User: The target is ribonuclease P protein component 4 from Archaea, and the binder is a minibinder.
Target sequence: MVKVSIKTARQQTAKSRIKTLFEEAEKRQQYAKRYITLARKIAQKNNVRIPLELRRRFCKNCNAYLIPGKNCRIRTYKQKVIIRCLECHTIKRIPVKKR
Starting binder sequence: QNEFLNEEARKEFEEFLEDVAEGEGLSEREAFLMAWVYYYVFGMSKETLKEKFIERAGVSPEEVEKLFKQIEEYIEEELEEEEE

Predicted starting complex, target first:
Amino acid sequence: MVKVSIKTARQQTAKSRIKTLFEEAEKRQQYAKRYITLARKIAQKNNVRIPLELRRRFCKNCNAYLIPGKNCRIRTYKQKVIIRCLECHTIKRIPVKKR
Amino acid sequence: QNEFLNEEARKEFEEFLEDVAEGEGLSEREAFLMAWVYYYVFGMSKETLKEKFIERAGVSPEEVEKLFKQIEEYIEEELEEEEE
Repeated sequence: MVKVSIKTARQQTAKSRIKTLFEEAEKRQQYAKRYITLARKIAQKNNVRIPLELRRRFCKNCNAYLIPGKNCRIRTYKQKVIIRCLECHTIKRIPVKKR
Repeated sequence: QNEFLNEEARKEFEEFLEDVAEGEGLSEREAFLMAWVYYYVFGMSKETLKEKFIERAGVSPEEVEKLFKQIEEYIEEELEEEEE
């Protein structure tokens, strides 16, 4: 018997809900941590991957929605991009190849 | 392009360029990294970034075009590696 991986209406709904929660987090900064926390739970429960572009826009430690100039600071160090979350002080280092 | 992200991110990017202008100047590597992160990760428009580099950092239009060509090539390579 061949096992078939079938995307379900549940997974499509989860993807839509995640996108909406990120849009709301952007608009309503004071509730952003609640929205990001919920979006991550929805993704886990439904086996849905949060898109890469969205995964880089929140702090994995405290669930803050990152806004340069407001709650995170961006600089460079030793060939890497350094993003400091100012709400929990966690640092993300993104290596970027030269050239 | 996100209006709220653009406004806060634009101001922070301008402050970065002002800090660099007061210091040792903008290196090629630093320009690449900061343009890449603002463009690719935070979604600031390519046109806005090009304008700020020219207006605030004195980067020639030719150098700005070369910079973004290199960034686009890097992004394409990174996405291909991630899919594997």
Everything said here about structure and binding is computed, not measured in an experiment. The first trial is Tyr74Trp + Glu82Leu, both on the binder's helix 4. What happens?

Reply: The pair is predicted to bind much more weakly, so the starting design stays the baseline. There, Tyr74 rests against the target's Val96 and Lys97 and its side chain hydrogen-bonds to the backbone of Lys97. Glu82 touches Leu52 and forms a salt bridge with Arg55. With both mutations, the model gives no trustworthy placement for either new side chain. Leucine has no charge to offer Arg55, which may be part of the cost, but the two changes can't be separated.

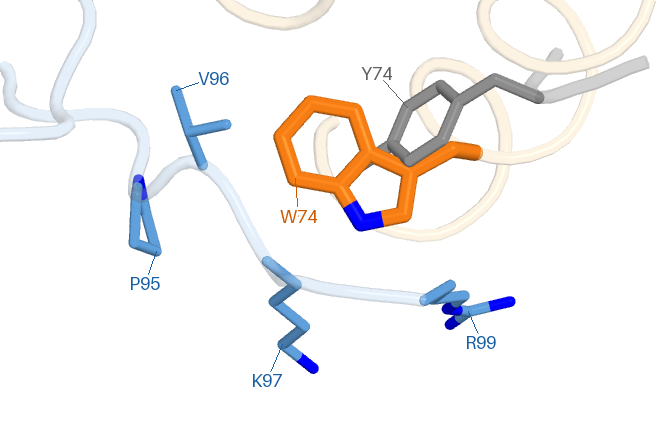
Close-up of Tyr74Trp with the target's Pro95, Val96, Lys97 and Arg99; the old side chain is gray, the new one orange and the target's residues blue. In every panel, a dashed line is a polar contact in that particular model; a bond that most other predictions lack is treated as absent in the text.

User: Next is Leu33Glu + Phe42Leu, both on helix 2. How does that compare with the baseline?

Reply: Predicted affinity decreases sharply, and the baseline is unchanged. Leu33 sits against the target's Thr76, Gln79, Val81 and Val96, while Phe42 reaches Leu66, Pro68, Ile74 and Ile83. Neither replacement is positioned reliably in the model. A likely problem is that glutamate brings a negative charge to a spot lined partly by valines, though the smaller side chain at 42 could matter as well.

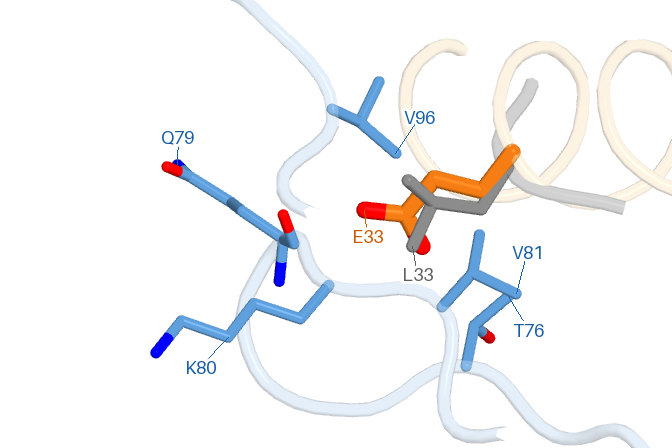
Close-up of Leu33Glu with the target's Thr76, Gln79, Lys80, Val81 and Val96.

User: The third trial is Val41Ile on helix 2 + Gln70Lys on helix 4. Does either position touch the target?

Reply: Predicted binding is stronger, so both mutations are carried forward into a new baseline. Position 41 does touch the target: valine lies against Arg56, and isoleucine keeps that contact while its backbone gains a hydrogen bond to Arg57. Position 70 has no steady contact before or after. The slightly larger side chain at 41 may fit better beside Arg56, but any contribution from Lys70 isn't visible in the contacts.

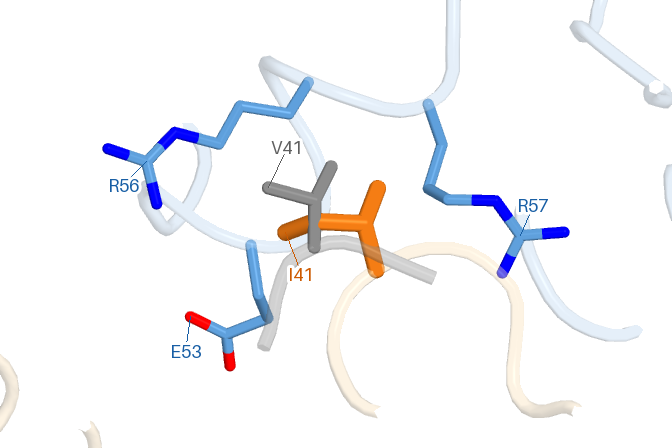
Close-up of Val41Ile with the target's Glu53, Arg56 and Arg57.

User: Now Met34Trp on helix 2 + Glu81Gln on helix 4. What does the model say?

Reply: This version is predicted to bind far more weakly than the baseline, and neither mutation is kept. Met34 touches the target's Ile74, Arg75 and Thr76. Trp34 holds on to Ile74 and Thr76, even adding a hydrogen bond to Thr76, but loses Arg75. Glu81 has a salt bridge with Lys97, and Gln81 has no steady contact at all. Elsewhere, the binder's Leu5 loses its contact with Ile67. The missing charge at 81 is a plausible cost, since glutamine can't form a salt bridge, but the tryptophan may contribute too.

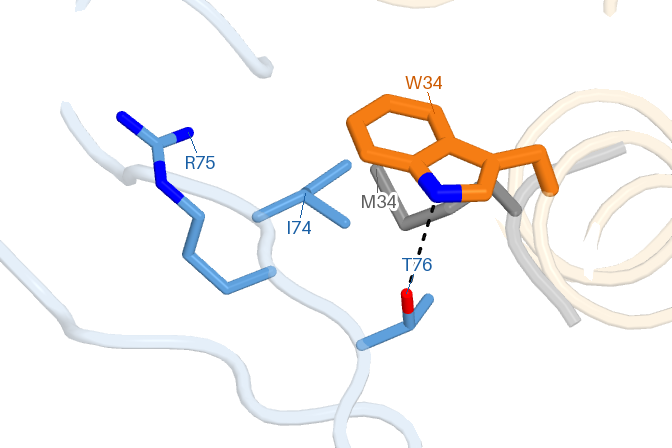
Close-up of Met34Trp with the target's Ile74, Arg75 and Thr76.

User: What about Glu8Tyr on helix 1 + Tyr40Ser on helix 2?

Reply: Predicted affinity increases, and the baseline now includes both mutations. Residue 8 lies beside the target's Gly69 and Lys70 as glutamate and remains there as tyrosine. Tyr40 had been in contact with Glu53, a contact that Ser40 doesn't make. The binder's Glu82 also gains a contact with Leu52. Tyrosine's larger, aromatic surface may suit the loop at 69 and 70, but the contacts alone don't really explain the gain.

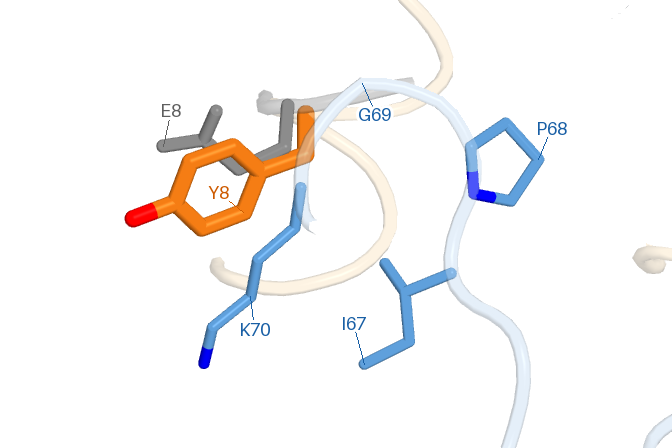
Close-up of Glu8Tyr with the target's Ile67, Pro68, Gly69 and Lys70.

User: The next trial has three mutations: Asn2Ser in the N-terminal loop + Leu5Ile on helix 1 + Val37Gly on helix 2. What is the result?

Reply: The triple mutant is predicted to bind much more weakly, so the baseline stands. Residue 2 has only a slight contact with the target's Glu26, as asparagine or serine. Ile5 keeps both of Leu5's neighbors, Glu26 and Ile67. The clearest local change is at 37, where valine touches Ile74 and Val81 but glycine keeps only a faint contact with Val81. Glycine has no side chain to fill that space, which probably hurts, although the trial doesn't isolate it. Around these sites, the binder's Glu12 loses Pro68 and Phe42 gains Cys72.

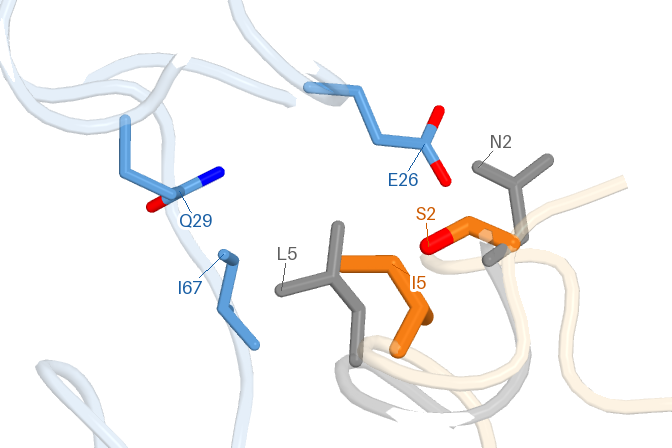
Close-up of Leu5Ile and Asn2Ser with the target's Glu26, Gln29 and Ile67.

User: Asn2Tyr + Glu12Tyr comes next, the second of them on helix 1. How does it fare?

Reply: Predicted binding is far weaker, and both mutations are dropped. In the baseline, Glu12 sits against the target's Pro68 and Gly69 and forms a salt bridge with Arg73, while Asn2 is only lightly in touch with Glu26. The model can't settle either tyrosine into a dependable position. Tyrosine is neutral, so losing the charge opposite Arg73 is one likely reason.

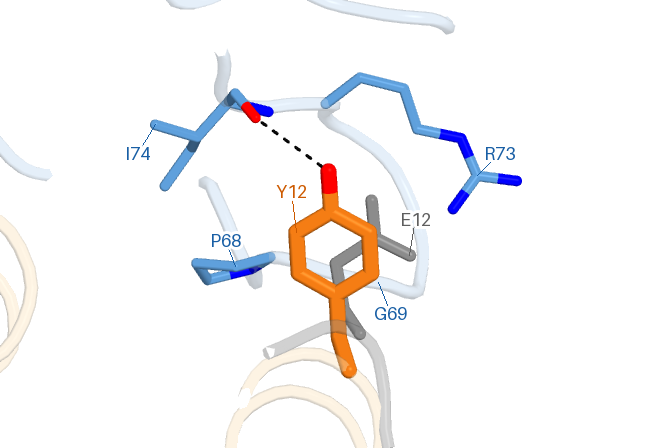
Close-up of Glu12Tyr with the target's Pro68, Gly69, Arg73 and Ile74.

User: Position 12 changes again in Glu12Phe + Glu81Arg. Does phenylalanine behave differently?

Reply: The outcome is similar: predicted affinity decreases greatly and the baseline holds. This time the contacts can be read. Phe12 stays against the target's Pro68 and Gly69 and adds Ile74, but the salt bridge with Arg73 is gone. Glu81 pairs with Lys97 and Arg99, whereas Arg81 has no steady contact. The binder's Phe42 also loses Arg57. Two acidic side chains facing basic residues have been removed, which probably outweighs the extra contact with Ile74.

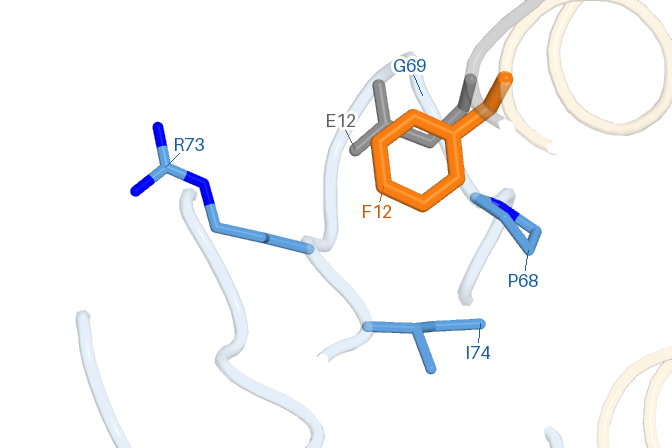
Close-up of Glu12Phe with the target's Pro68, Gly69, Arg73 and Ile74.

User: Leu33Phe + Ile41Ala is the next trial, both on helix 2. What changes?

Reply: It is predicted to bind much more weakly, so Leu33 and Ile41 remain. Phe33 keeps the target's Val81 and Val96 but loses Thr76 and Gln79. Ala41 retains the contact with Arg56 and the backbone hydrogen bond to Arg57. There are knock-on changes: Tyr8 trades Gly69 for Ile67, Glu12 loses its salt bridge with Arg73, and Arg29 loses its hydrogen bond to the backbone of Val96. Phenylalanine's bulk may fit poorly at 33, but the smaller alanine could also play a part.

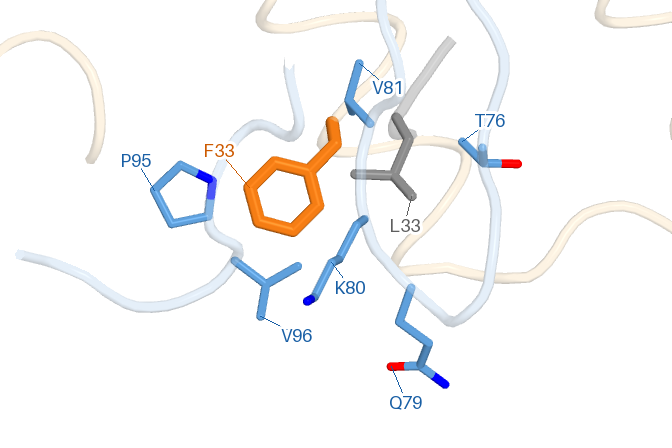
Close-up of Leu33Phe with the target's Thr76, Gln79, Lys80, Val81, Pro95 and Val96.

User: Glu12Phe returns, now as Glu12Phe + Glu78Trp, the latter on helix 4. What is predicted?

Reply: Predicted binding is again far weaker, and the baseline doesn't move. Glu12 has the roles already described, and Glu78 touches the target's Leu52 while forming a salt bridge with Arg56. Neither aromatic replacement has a reliable modelled position. Both mutations swap a negative charge near arginine for a neutral ring, a probable cause of the loss.

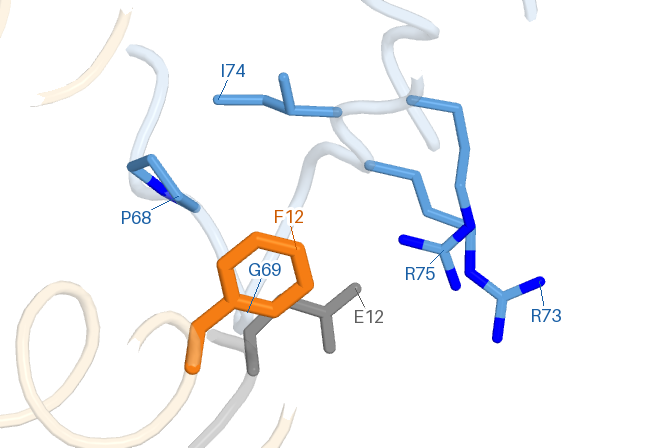
Close-up of Glu12Phe with the target's Pro68, Gly69, Arg73, Ile74 and Arg75.

User: Then Asn2Leu + Leu33Arg. Can an arginine work at 33?

Reply: Not in this pairing: it is predicted to bind much more weakly, and neither mutation is carried forward. Arg33 still touches the target's Thr76, Gln79 and Val96, and its side chain hydrogen-bonds to the backbone of Lys78, but contact with Val81 is lost. Leu2 makes a firmer contact with Glu26. The whole binder shifts, gaining some hydrogen bonds while Trp36 loses Arg56 and Val81. A charged side chain is probably a poor substitute for leucine beside Val81.

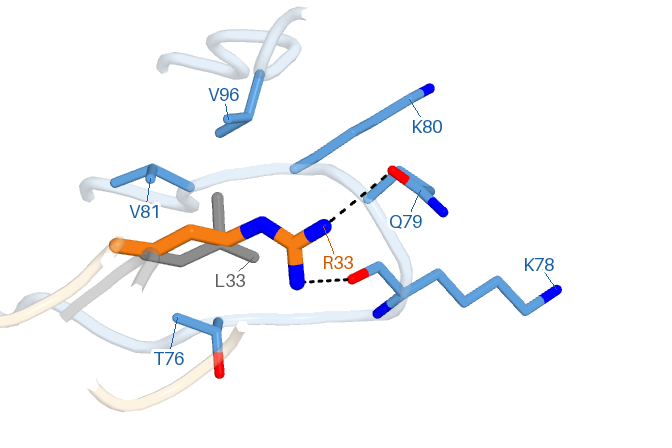
Close-up of Leu33Arg with the target's Thr76, Lys78, Gln79, Lys80, Val81 and Val96.

User: How about Phe32Tyr on helix 2 + Tyr74Arg on helix 4?

Reply: Predicted affinity falls by a large margin, and the baseline is kept. Residue 32 has only a marginal contact with the target's Val96 in either form. Arg74 still touches Val96 and its side chain hydrogen-bonds to that residue's backbone, but Tyr74's links to Lys97 are lost. The new arginine also lies close to Arg56, and the binder's Arg29 loses its hydrogen bond to the backbone of Val96. Repulsion between like charges is a reasonable suspect.

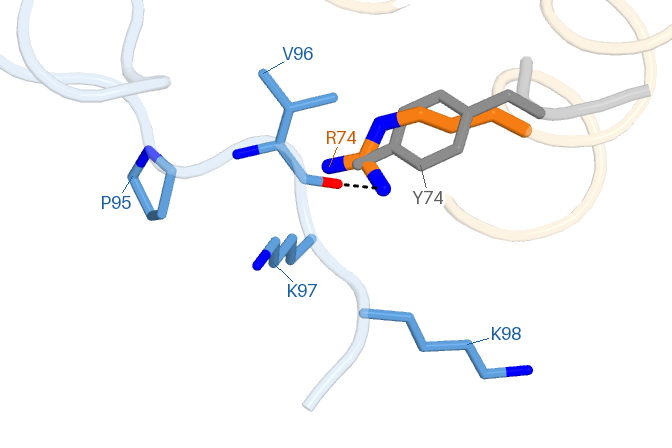
Close-up of Tyr74Arg with the target's Pro95, Val96, Lys97 and Lys98.

User: Next, Leu5Asn on helix 1 + Arg29Glu on helix 2. Where does that land?

Reply: Predicted binding is about the same, so the baseline stays as it is. Asn5 keeps the target's Ile67 and gains side-chain hydrogen bonds to Glu26, including its backbone. Arg29 hydrogen-bonds to Gln79 and to the backbones of Gln79 and Val96, and also touches Lys98; Glu29 keeps only a contact with Gln79. Gains at 5 may be offsetting losses at 29, but the pair can't show that.

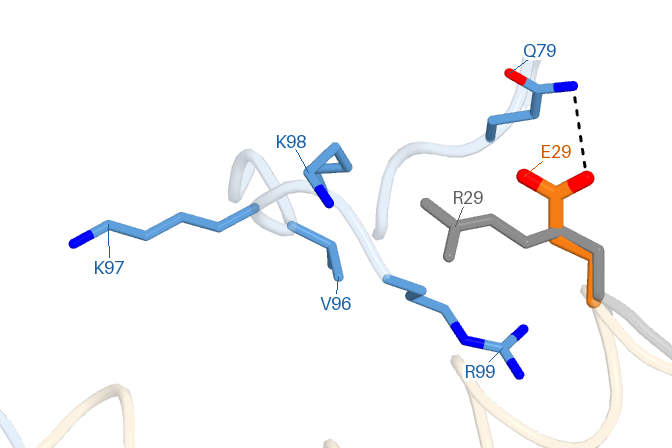
Close-up of Arg29Glu with the target's Gln79, Val96, Lys97, Lys98 and Arg99.

User: Trp36His + Phe42Val changes two aromatic residues on helix 2. What is the outcome?

Reply: The double mutant is predicted to bind far more weakly and is not kept. Trp36 lies against the target's Arg56, Val81, Ile94 and Val96, and Phe42 against Arg57, Leu66, Pro68, Ile74 and Ile83. The model offers no dependable position for His36 or Val42. Both replacements are smaller, so they probably cover less of this largely greasy surface.

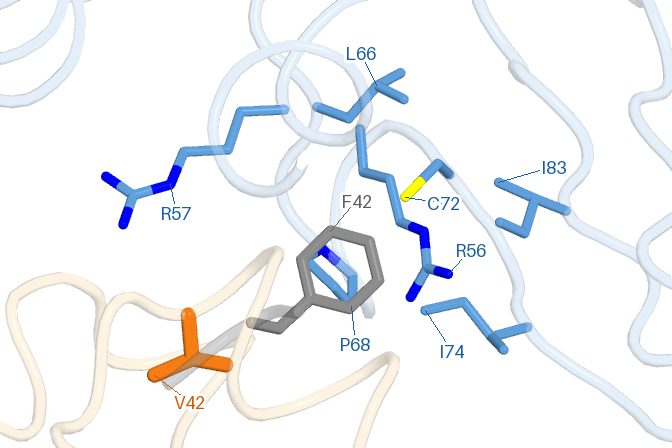
Close-up of Phe42Val with the target's Arg56, Arg57, Leu66, Pro68, Cys72, Ile74 and Ile83.

User: Now Leu5Thr + Ala9Ile on helix 1, with Gly43Lys in the loop after helix 2. How do the three do together?

Reply: Predicted binding is stronger, and all three mutations join the baseline. Thr5 keeps the target's Ile67 and adds hydrogen bonds to Glu26 and Gln29. Ala9 had a backbone-to-backbone hydrogen bond with Pro68; Ile9 instead rests its side chain there. Gly43 had no steady contact, but Lys43 forms a salt bridge with Glu53. Nearby, Gln1 and Asn2 gain contacts around Glu26 and Arg57, while Tyr38 loses Pro68. The new opposite-charge pair at 43 likely helps, though the credit can't be divided.

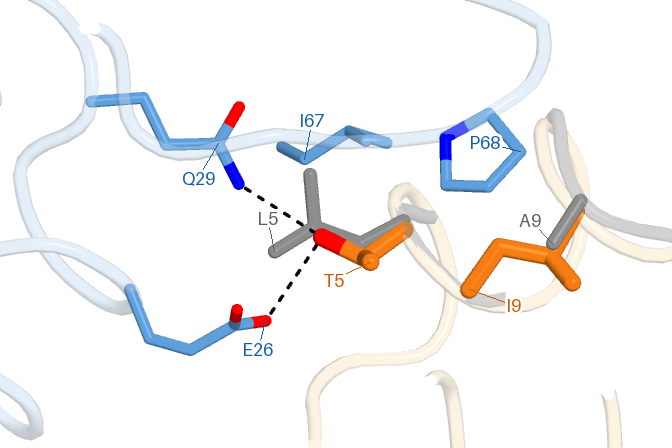
Close-up of Leu5Thr and Ala9Ile with the target's Glu26, Gln29, Ile67 and Pro68.

User: And Thr5Leu + Trp36Leu, measured against that new baseline?

Reply: It is predicted to bind more weakly, so Thr5 and Trp36 stay. Leu5 touches the target's Glu26, Gln29 and Ile67 but has no hydrogen bonds to the first two. Leu36 keeps Val96 and loses Arg56, Val81 and Ile94. Ile41 picks up Ile94, while Asn2, Tyr8 and Arg29 each lose a contact. Leucine's smaller size at 36 probably contributes, alongside the lost polarity at 5.

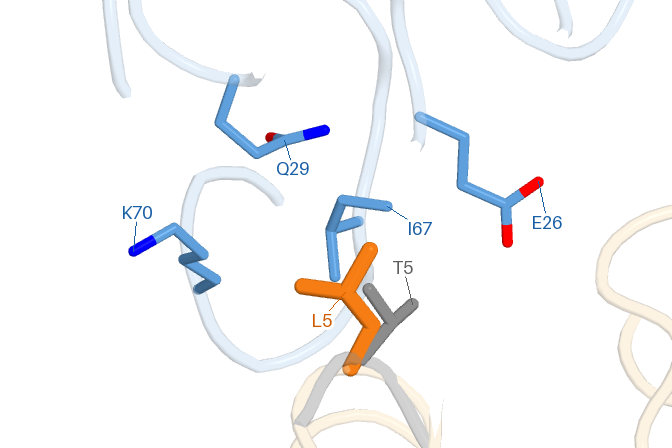
Close-up of Thr5Leu with the target's Glu26, Gln29, Ile67 and Lys70.

User: Which design is best overall, now that the trials are done?

Reply: It is the baseline carrying Leu5Thr, Glu8Tyr, Ala9Ile, Tyr40Ser, Val41Ile, Gly43Lys and Gln70Lys, predicted to bind far more tightly than the starting design.
Final binder sequence: QNEFTNEYIRKEFEEFLEDVAEGEGLSEREAFLMAWVYYSIFKMSKETLKEKFIERAGVSPEEVEKLFKKIEEYIEEELEEEEE

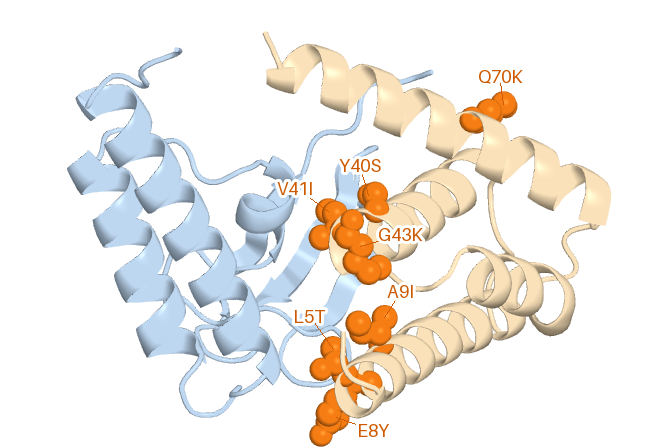
The whole final complex, with the target pale blue, the binder pale orange and the side chains that differ from the start shown as orange spheres.

User: So what does this target want from a binder?

Reply: The predictions favor a greasy, well-filled face on helix 2, set against the target's Ile74, Val81, Ile83, Ile94 and Val96. Leu33, Met34, Trp36, Val37 and Phe42 carry it. Every replacement tried at these positions came in a weaker combination, including charged residues or a larger ring at 33, glycine at 37, and smaller side chains at 36 and 42.

Around that face, the target is rich in arginine and lysine, and the predictions favor acidic residues opposite them: Glu12, Glu78, Glu81 and Glu82. Neutral replacements at all four, and arginine at 81, appeared only in much weaker combinations. Tyr74 also looks worth keeping, as both tryptophan and arginine there came with large losses.

At the edges, the stronger designs have Thr5 near Glu26 and Gln29, Tyr8 by Gly69 and Lys70, Ile9 on Pro68, Ile41 by Arg56, and Lys43 paired with Glu53, one of the target's few acidic spots here. Arg29 is less clear, since exchanging it for glutamate alongside Leu5Asn made little difference.

What to avoid, then, is charge within the greasy face, gaps in it, and the loss of acidic partners for the basic rim. Every trial combined mutations, so these lessons describe patterns in the predictions, not the proven effect of any single residue.